Interviewer: An arginine on a target loop, ringed by acidic binder side chains, marks this site. The target is a phospholipid/glycerol acyltransferase domain-containing protein from unclassified Elusimicrobiota.

Its sequence is: MFAAYLRLNFRLRGREVSGLENLPETGAVIVAANHVSLVDPPFIGSTMELVRHTRYLAKGELFRLPVAGWVLRRWGVIPVDRARGDVGAVRRAVSVLRQEGCILVFPEGTRSRGGVPGRPKSGVSLLARESGACVVPARVWDTDRWLGPGKMRLRFGRPFRYDEDGSREGDRRFAERVMREIFSLQAGA

The starting 65-residue minibinder is: SEEKIALAIAVLAIFEKELDRVDERARRKDEENPDDDDDDDDFNDYVDYMQFSLLAFAIVEAILQ

Modelled complex:
Amino acid sequence: MFAAYLRLNFRLRGREVSGLENLPETGAVIVAANHVSLVDPPFIGSTMELVRHTRYLAKGELFRLPVAGWVLRRWGVIPVDRARGDVGAVRRAVSVLRQEGCILVFPEGTRSRGGVPGRPKSGVSLLARESGACVVPARVWDTDRWLGPGKMRLRFGRPFRYDEDGSREGDRRFAERVMREIFSLQAGA
Amino acid sequence: SEEKIALAIAVLAIFEKELDRVDERARRKDEENPDDDDDDDDFNDYVDYMQFSLLAFAIVEAILQ
């Protein structure tokens, strides 16, 4: 997966990765990352593939495109559909995790610009609580300048689990913790 | 080829610009409804963002074949 990204990245800029030993090789894992740029999924995802296969969700509509749909199927991307027969993206994600899979999520909902964290969405809490998966925080830097000089940076932090009471407020507190764990990660010194 | 790489970069730039529009729409929605915390909407938003990157790089994969 992402072979074209890797060839393109070689021509554009270097990268620096740390903390990859924190990503478990097996078991249900949610990698929760900040989101700065369009290149974040292939940057993070190609790095995670050094350890284990990672699954992604995309709207089923994209799979109808001739070439792109074929590529998405070859990449093992999971289609989700808003039609009434579909159990929704959350349930698909929980199902992957209950089969001891690995999923990458961006809990901010929008890209964080200027290094300021966005308001966390509580969907990550529901995913962790319902699946029992550990959460591995990850942080990227400088990916919005993927054409410029310097390095793109990625760091994985230590795994943790859902530790709240399952209430709506508990899910909000956990989502805030996830954001704190992501943004407490620092670029190398 | 350099022509294929230039085309791939142009495709990524177009998708990055469109993603800026999606970000602005999402921020406006959050400002208008700050207490809305629907978990299904959270994952629909996540799927929307993920799909832009996946689509962009699926196209780049085809170009650079």

Designer: That is the target's Arg111, which pairs with Glu16, Asp20 and Asp23 on the binder's first helix. An acidic loop leads to the second helix, which lies along a largely hydrophobic surface. Nothing here is measured; both structures and outcomes are computed predictions. Each variant is compared with the template, the best design so far.

Interviewer: What is the predicted effect of E16Q on binding?

Designer: None. Gln16 gives up the salt bridge to target Arg111 and rests against target Leu38. The binder's other acids may be enough for that arginine.

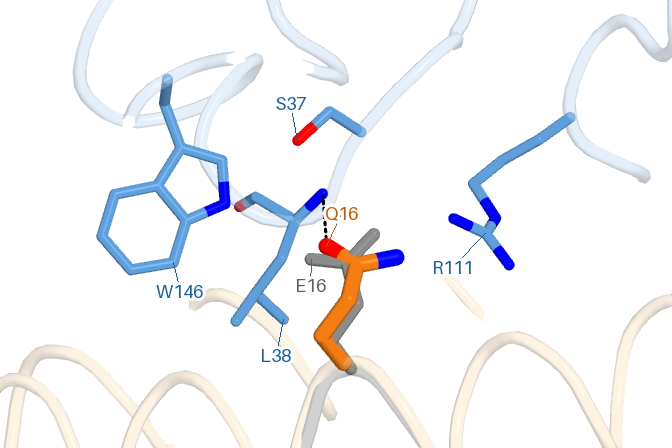
E16Q near target Leu38, Arg111 and Trp146, with the old side chain gray, the new one orange and target residues blue. The close-ups each come from a single predicted structure, whose polar contacts are dashed; some don't hold up in repeat predictions, and the text doesn't count them.

Interviewer: Does D37T strengthen or weaken the complex?

Designer: Neither, as modelled. In the binder's loop, Asp37 hydrogen-bonds to target Ser122 and Arg168 and pairs with Arg172. Threonine bonds only to Arg168, so this charge seems dispensable.

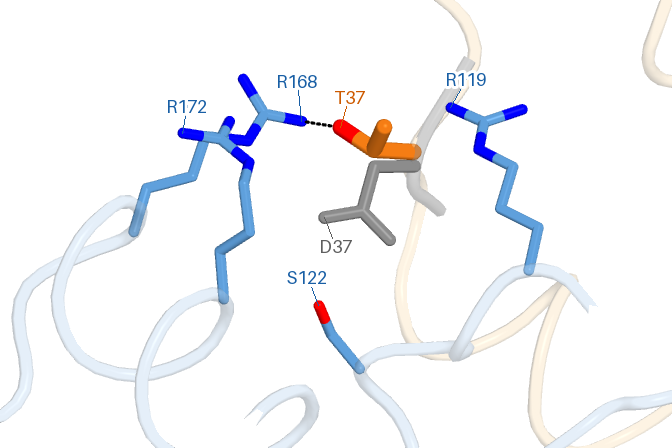
D37T beside target Ser122, Arg168 and Arg172.

Interviewer: Rate D20Q+L64I: helps, hurts or neutral?

Designer: Neutral, by prediction. Gln20 loses the salt bridge and only grazes target Arg111. Near the binder's end, Ile64 keeps target Ala4 and trades a backbone hydrogen bond to Arg7 for packing against Arg7 and Leu8.

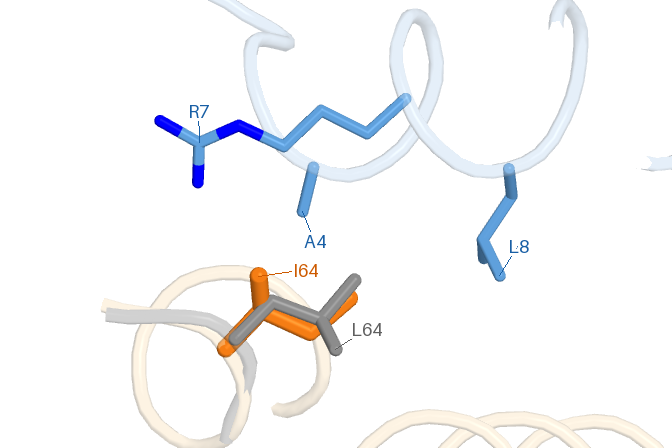
L64I with target Ala4, Arg7 and Leu8.

Interviewer: How does D39Y affect the bound state?

Designer: It is predicted to be stabilised, and this variant becomes the template. Asp39, early in the second helix, sits close to the like charge of target Asp171. Tyrosine hydrogen-bonds to that acid and lies against target Ser122, Leu126 and Arg168, probably turning a repulsion into a good fit.

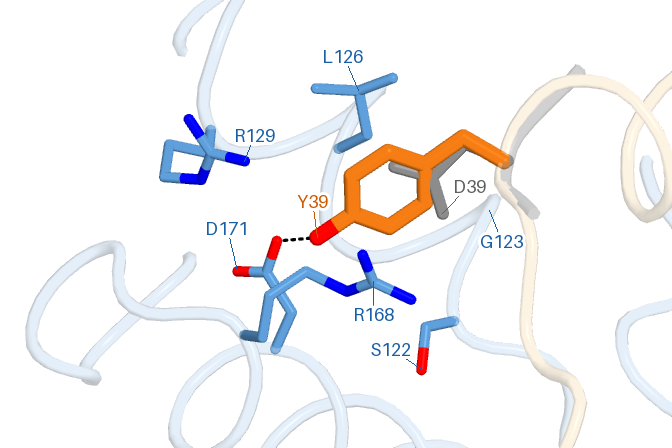
D39Y among target Ser122, Leu126, Arg168 and Asp171.

Interviewer: Say whether L12Y+E61F raises binding.

Designer: It doesn't; predicted binding falls sharply. In the template, Leu12 touches target Leu38 and Trp146, while Glu61 hydrogen-bonds to the backbone of target Ala4. The variant cannot be placed reliably on the target, so its contacts offer no explanation, and either mutation could be responsible.

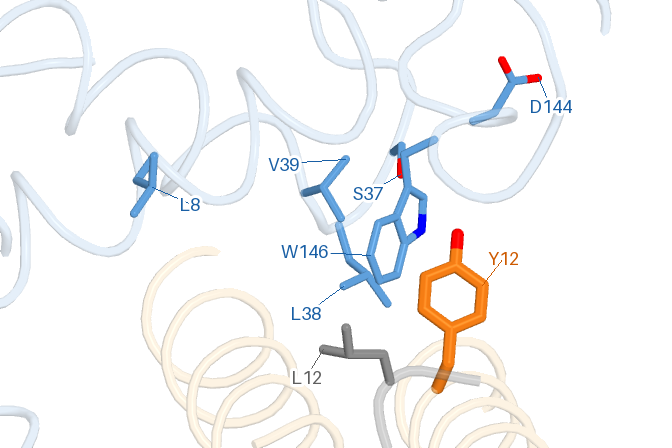
L12Y near target Leu38, Val39 and Trp146.

Interviewer: Give me a verdict on the expected effect of L19F.

Designer: None. On the first helix, phenylalanine keeps leucine's contacts with target Leu38 and Arg111 and adds His35. Binder Leu12 slips off Leu38, however, so gains and losses may cancel.

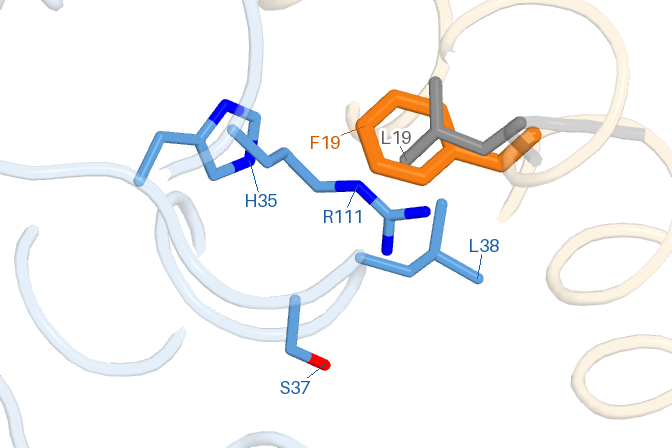
L19F beside target His35, Leu38 and Arg111.

Interviewer: Is the complex stronger or weaker with D23E?

Designer: Neither, in the prediction. The longer acid preserves both the salt bridge to target Arg111 and the hydrogen bond to its backbone, which probably explains the tolerance.

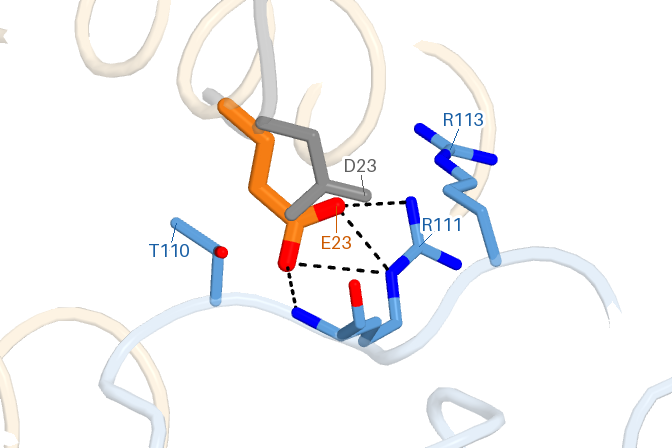
D23E with target Thr110, Arg111 and Arg113.

Interviewer: Does P34G+L55V help, hurt or do nothing?

Designer: It hurts predicted binding. Position 34, in the binder's loop, loses a backbone hydrogen bond to target Arg119, while Val55 still meets target Leu62. Glycine may loosen the loop, and valine suits a helix less well than leucine, but the two effects cannot be separated.

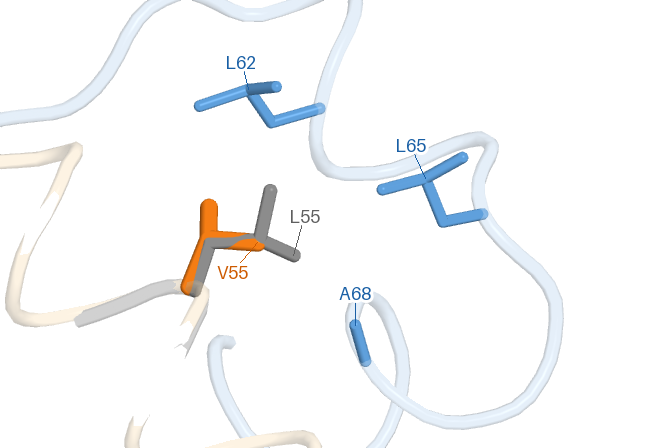
L55V near target Leu62, Leu65 and Ala68.

Interviewer: How would you characterise the impact of Y46M?

Designer: The modelled bound state is about as stable as before. Tyr46, on the second helix, lies against target Leu57, Leu104 and Val105 and bonds to the Leu104 backbone. Methionine instead reaches target Phe106, Pro107 and Val124, apparently an even trade.

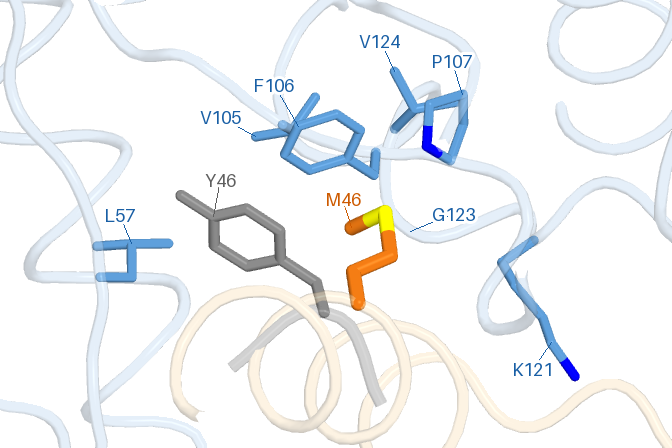
Y46M among target Leu57, Val105, Phe106 and Pro107.

Interviewer: Does A13K+A26I raise binding?

Designer: It does in the prediction, and both first-helix mutations join the template. Ile26 settles against target Thr110, which alanine only brushes. Lys13 just reaches target Leu147, where alanine has no steady partner. The added packing is a plausible cause, but neither mutation is tested alone.

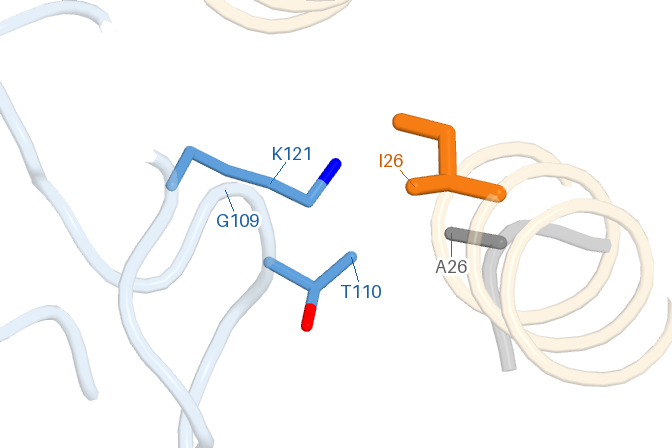
A26I beside target Gly109, Thr110 and Lys121.

Interviewer: Describe the predicted consequence of Q51I.

Designer: Decline. Midway along the second helix, Gln51 contacts target Lys59 and Leu62, whereas isoleucine retains only Leu62. A longer, polar side chain seems better suited to the space beside the lysine.

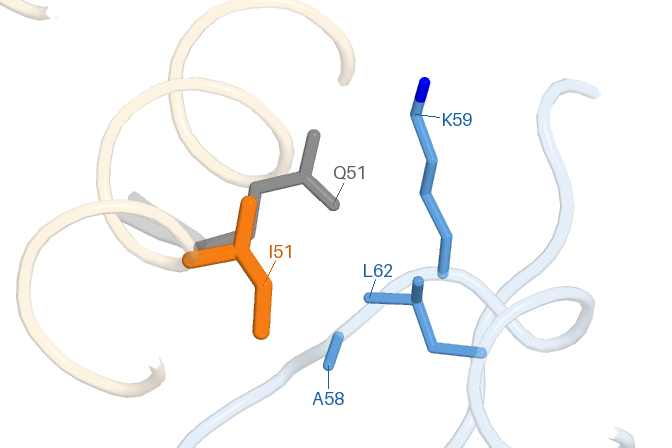
Q51I with target Ala58, Lys59 and Leu62.

Interviewer: Does Y49M strengthen or weaken the complex?

Designer: It strengthens the computed complex and is carried forward. Binder Tyr49 touches target His35, Thr110 and Arg111, hydrogen-bonding to the arginine, while methionine keeps only Thr110. The contacts don't explain the gain, though a flexible chain may fit more easily beside that loop.

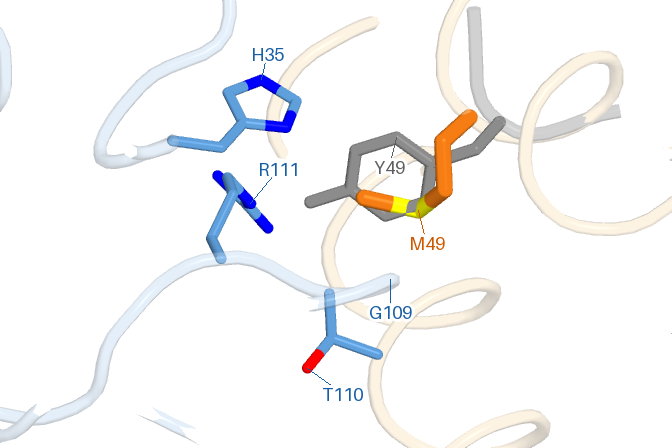
Y49M near target His35, Thr110 and Arg111.

Interviewer: How do you rate F43L+Y46L?

Designer: Neutral, as predicted. Leu43 keeps target Ala89 and Val90 but loses Leu57, Ala93 and Leu127. Leu46 gives up the bond to the target's Leu104 backbone, keeps Val105 and adds Phe106. Smaller hydrophobic residues appear adequate, but the template keeps its rings.

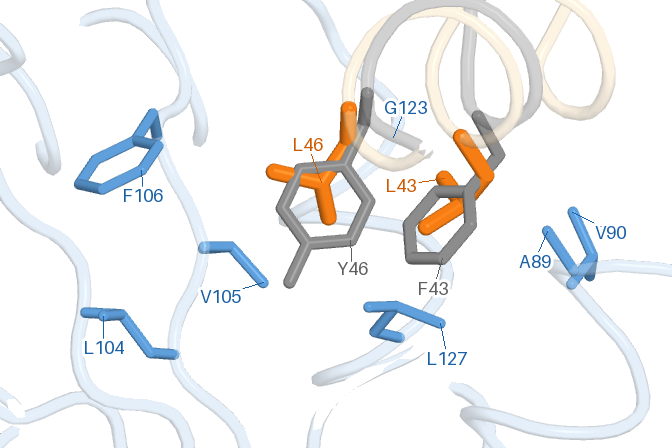
F43L+Y46L among target Ala89, Val90, Val105 and Phe106.

Interviewer: What does F52V do to the bound state?

Designer: It is expected to stabilise it, and Val52 enters the template. Both side chains merely skim target Leu38, so direct contact doesn't account for this. Elsewhere, binder Glu16 gains a hydrogen bond to target Trp146, and binder Asp42 a salt bridge to target Lys121. Removing bulk may let the helices settle.

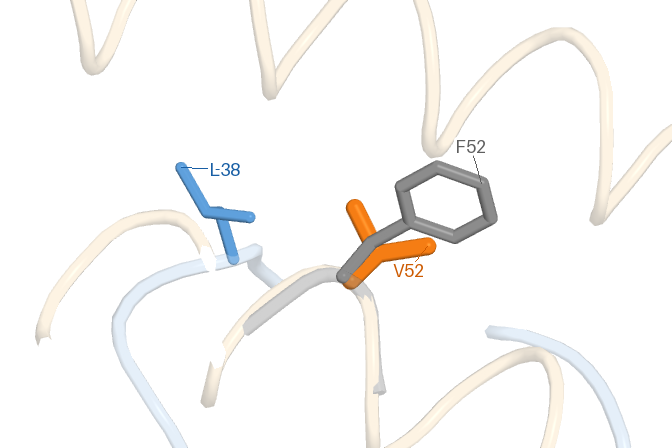
F52V beside target Leu38.

Interviewer: Say whether D23H raises binding.

Designer: It doesn't; it lowers predicted binding. Histidine keeps the packing against target Thr110 and Arg111 and the backbone hydrogen bond, but loses the salt bridge. Since glutamate is tolerated here, the negative charge is probably what matters.

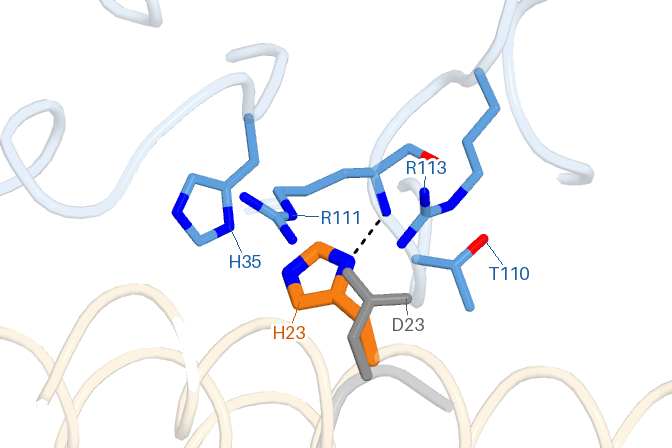
D23H with target Thr110, Arg111 and Arg113.

Interviewer: Briefly, what is the modelled consequence of L19R+E61I?

Designer: A steep decline. Arg19 hydrogen-bonds to target His35 but puts a positive charge beside target Arg111, where leucine rests in the template. Ile61 loses glutamate's bonds to the backbone of target Ala3 and Ala4 and shifts to Phe2, Tyr5 and Leu6. Either change could be costly.

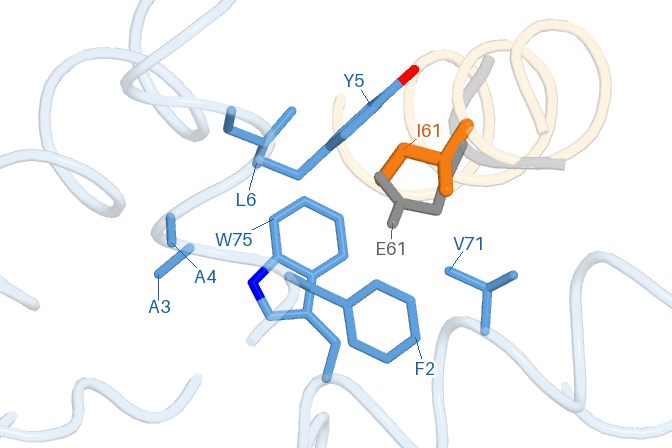
E61I near target Phe2, Ala3, Ala4, Tyr5 and Trp75.

Interviewer: Does D48Y make the complex stronger or weaker?

Designer: Weaker, by prediction. On the second helix, Asp48 forms a salt bridge with target Arg82, while tyrosine leans on target Lys59 instead. Binder Asp38 also loses its pairing with target Arg84. This basic patch seems to prefer an acid.

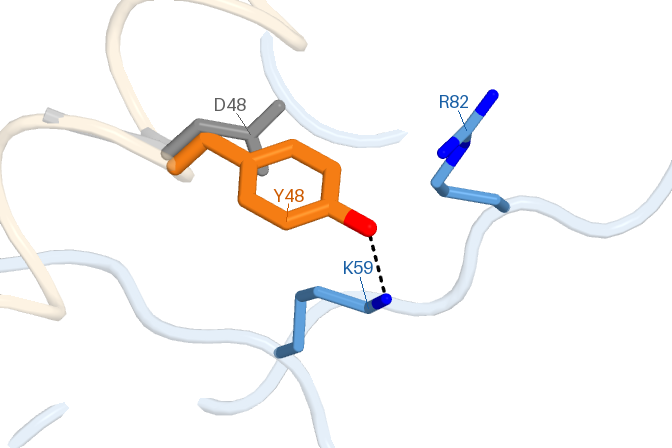
D48Y with target Lys59 and Arg82.

Interviewer: Which design is best overall?

Designer: The one carrying A13K+A26I+D39Y+Y49M+F52V, which is predicted to bind far better than the start.

Its sequence is: SEEKIALAIAVLKIFEKELDRVDERIRRKDEENPDDDDYDDDFNDYVDMMQVSLLAFAIVEAILQ

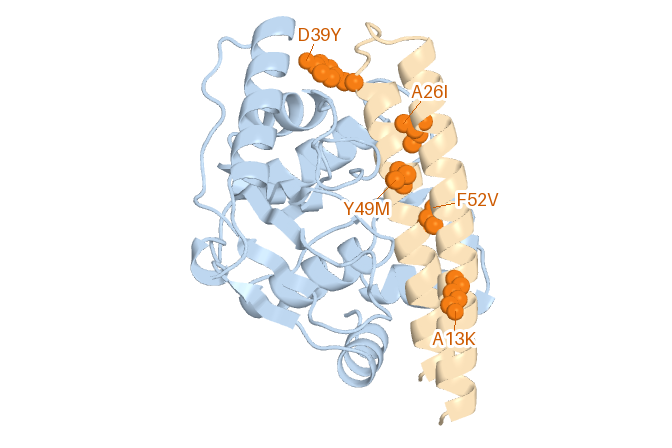
The whole final complex, with the target pale blue, the binder pale orange and side chains that differ from the start as orange spheres.

Interviewer: What does this target want from a binder?

Designer: The predictions favor a hydrophobic second helix with well-matched polar residues around it. Binder Phe43, Val47, Met50, Leu54 and Phe57 supply much of the packing, while Leu12, Phe15 and Leu19 on the first helix gather around target Leu38. Binder positions 43 and 46 also accept leucine.

They favor tyrosine at binder position 39, beside target Asp171, methionine at 49, glutamine at 51, valine at 52, and Ile26 together with Lys13. Acids are preferred at 23 and 48, facing target Arg111 and Arg82, whereas those at 16, 20 and 37 each look replaceable.

They argue against placing like charges beside target Asp171 or Arg111, and against combining Gly34 with Val55 in the binder. Keeping binder Glu61, which bonds to the backbone of the target's first helix, is also prudent. Both variants that make it hydrophobic fare far worse, although each carries a second mutation.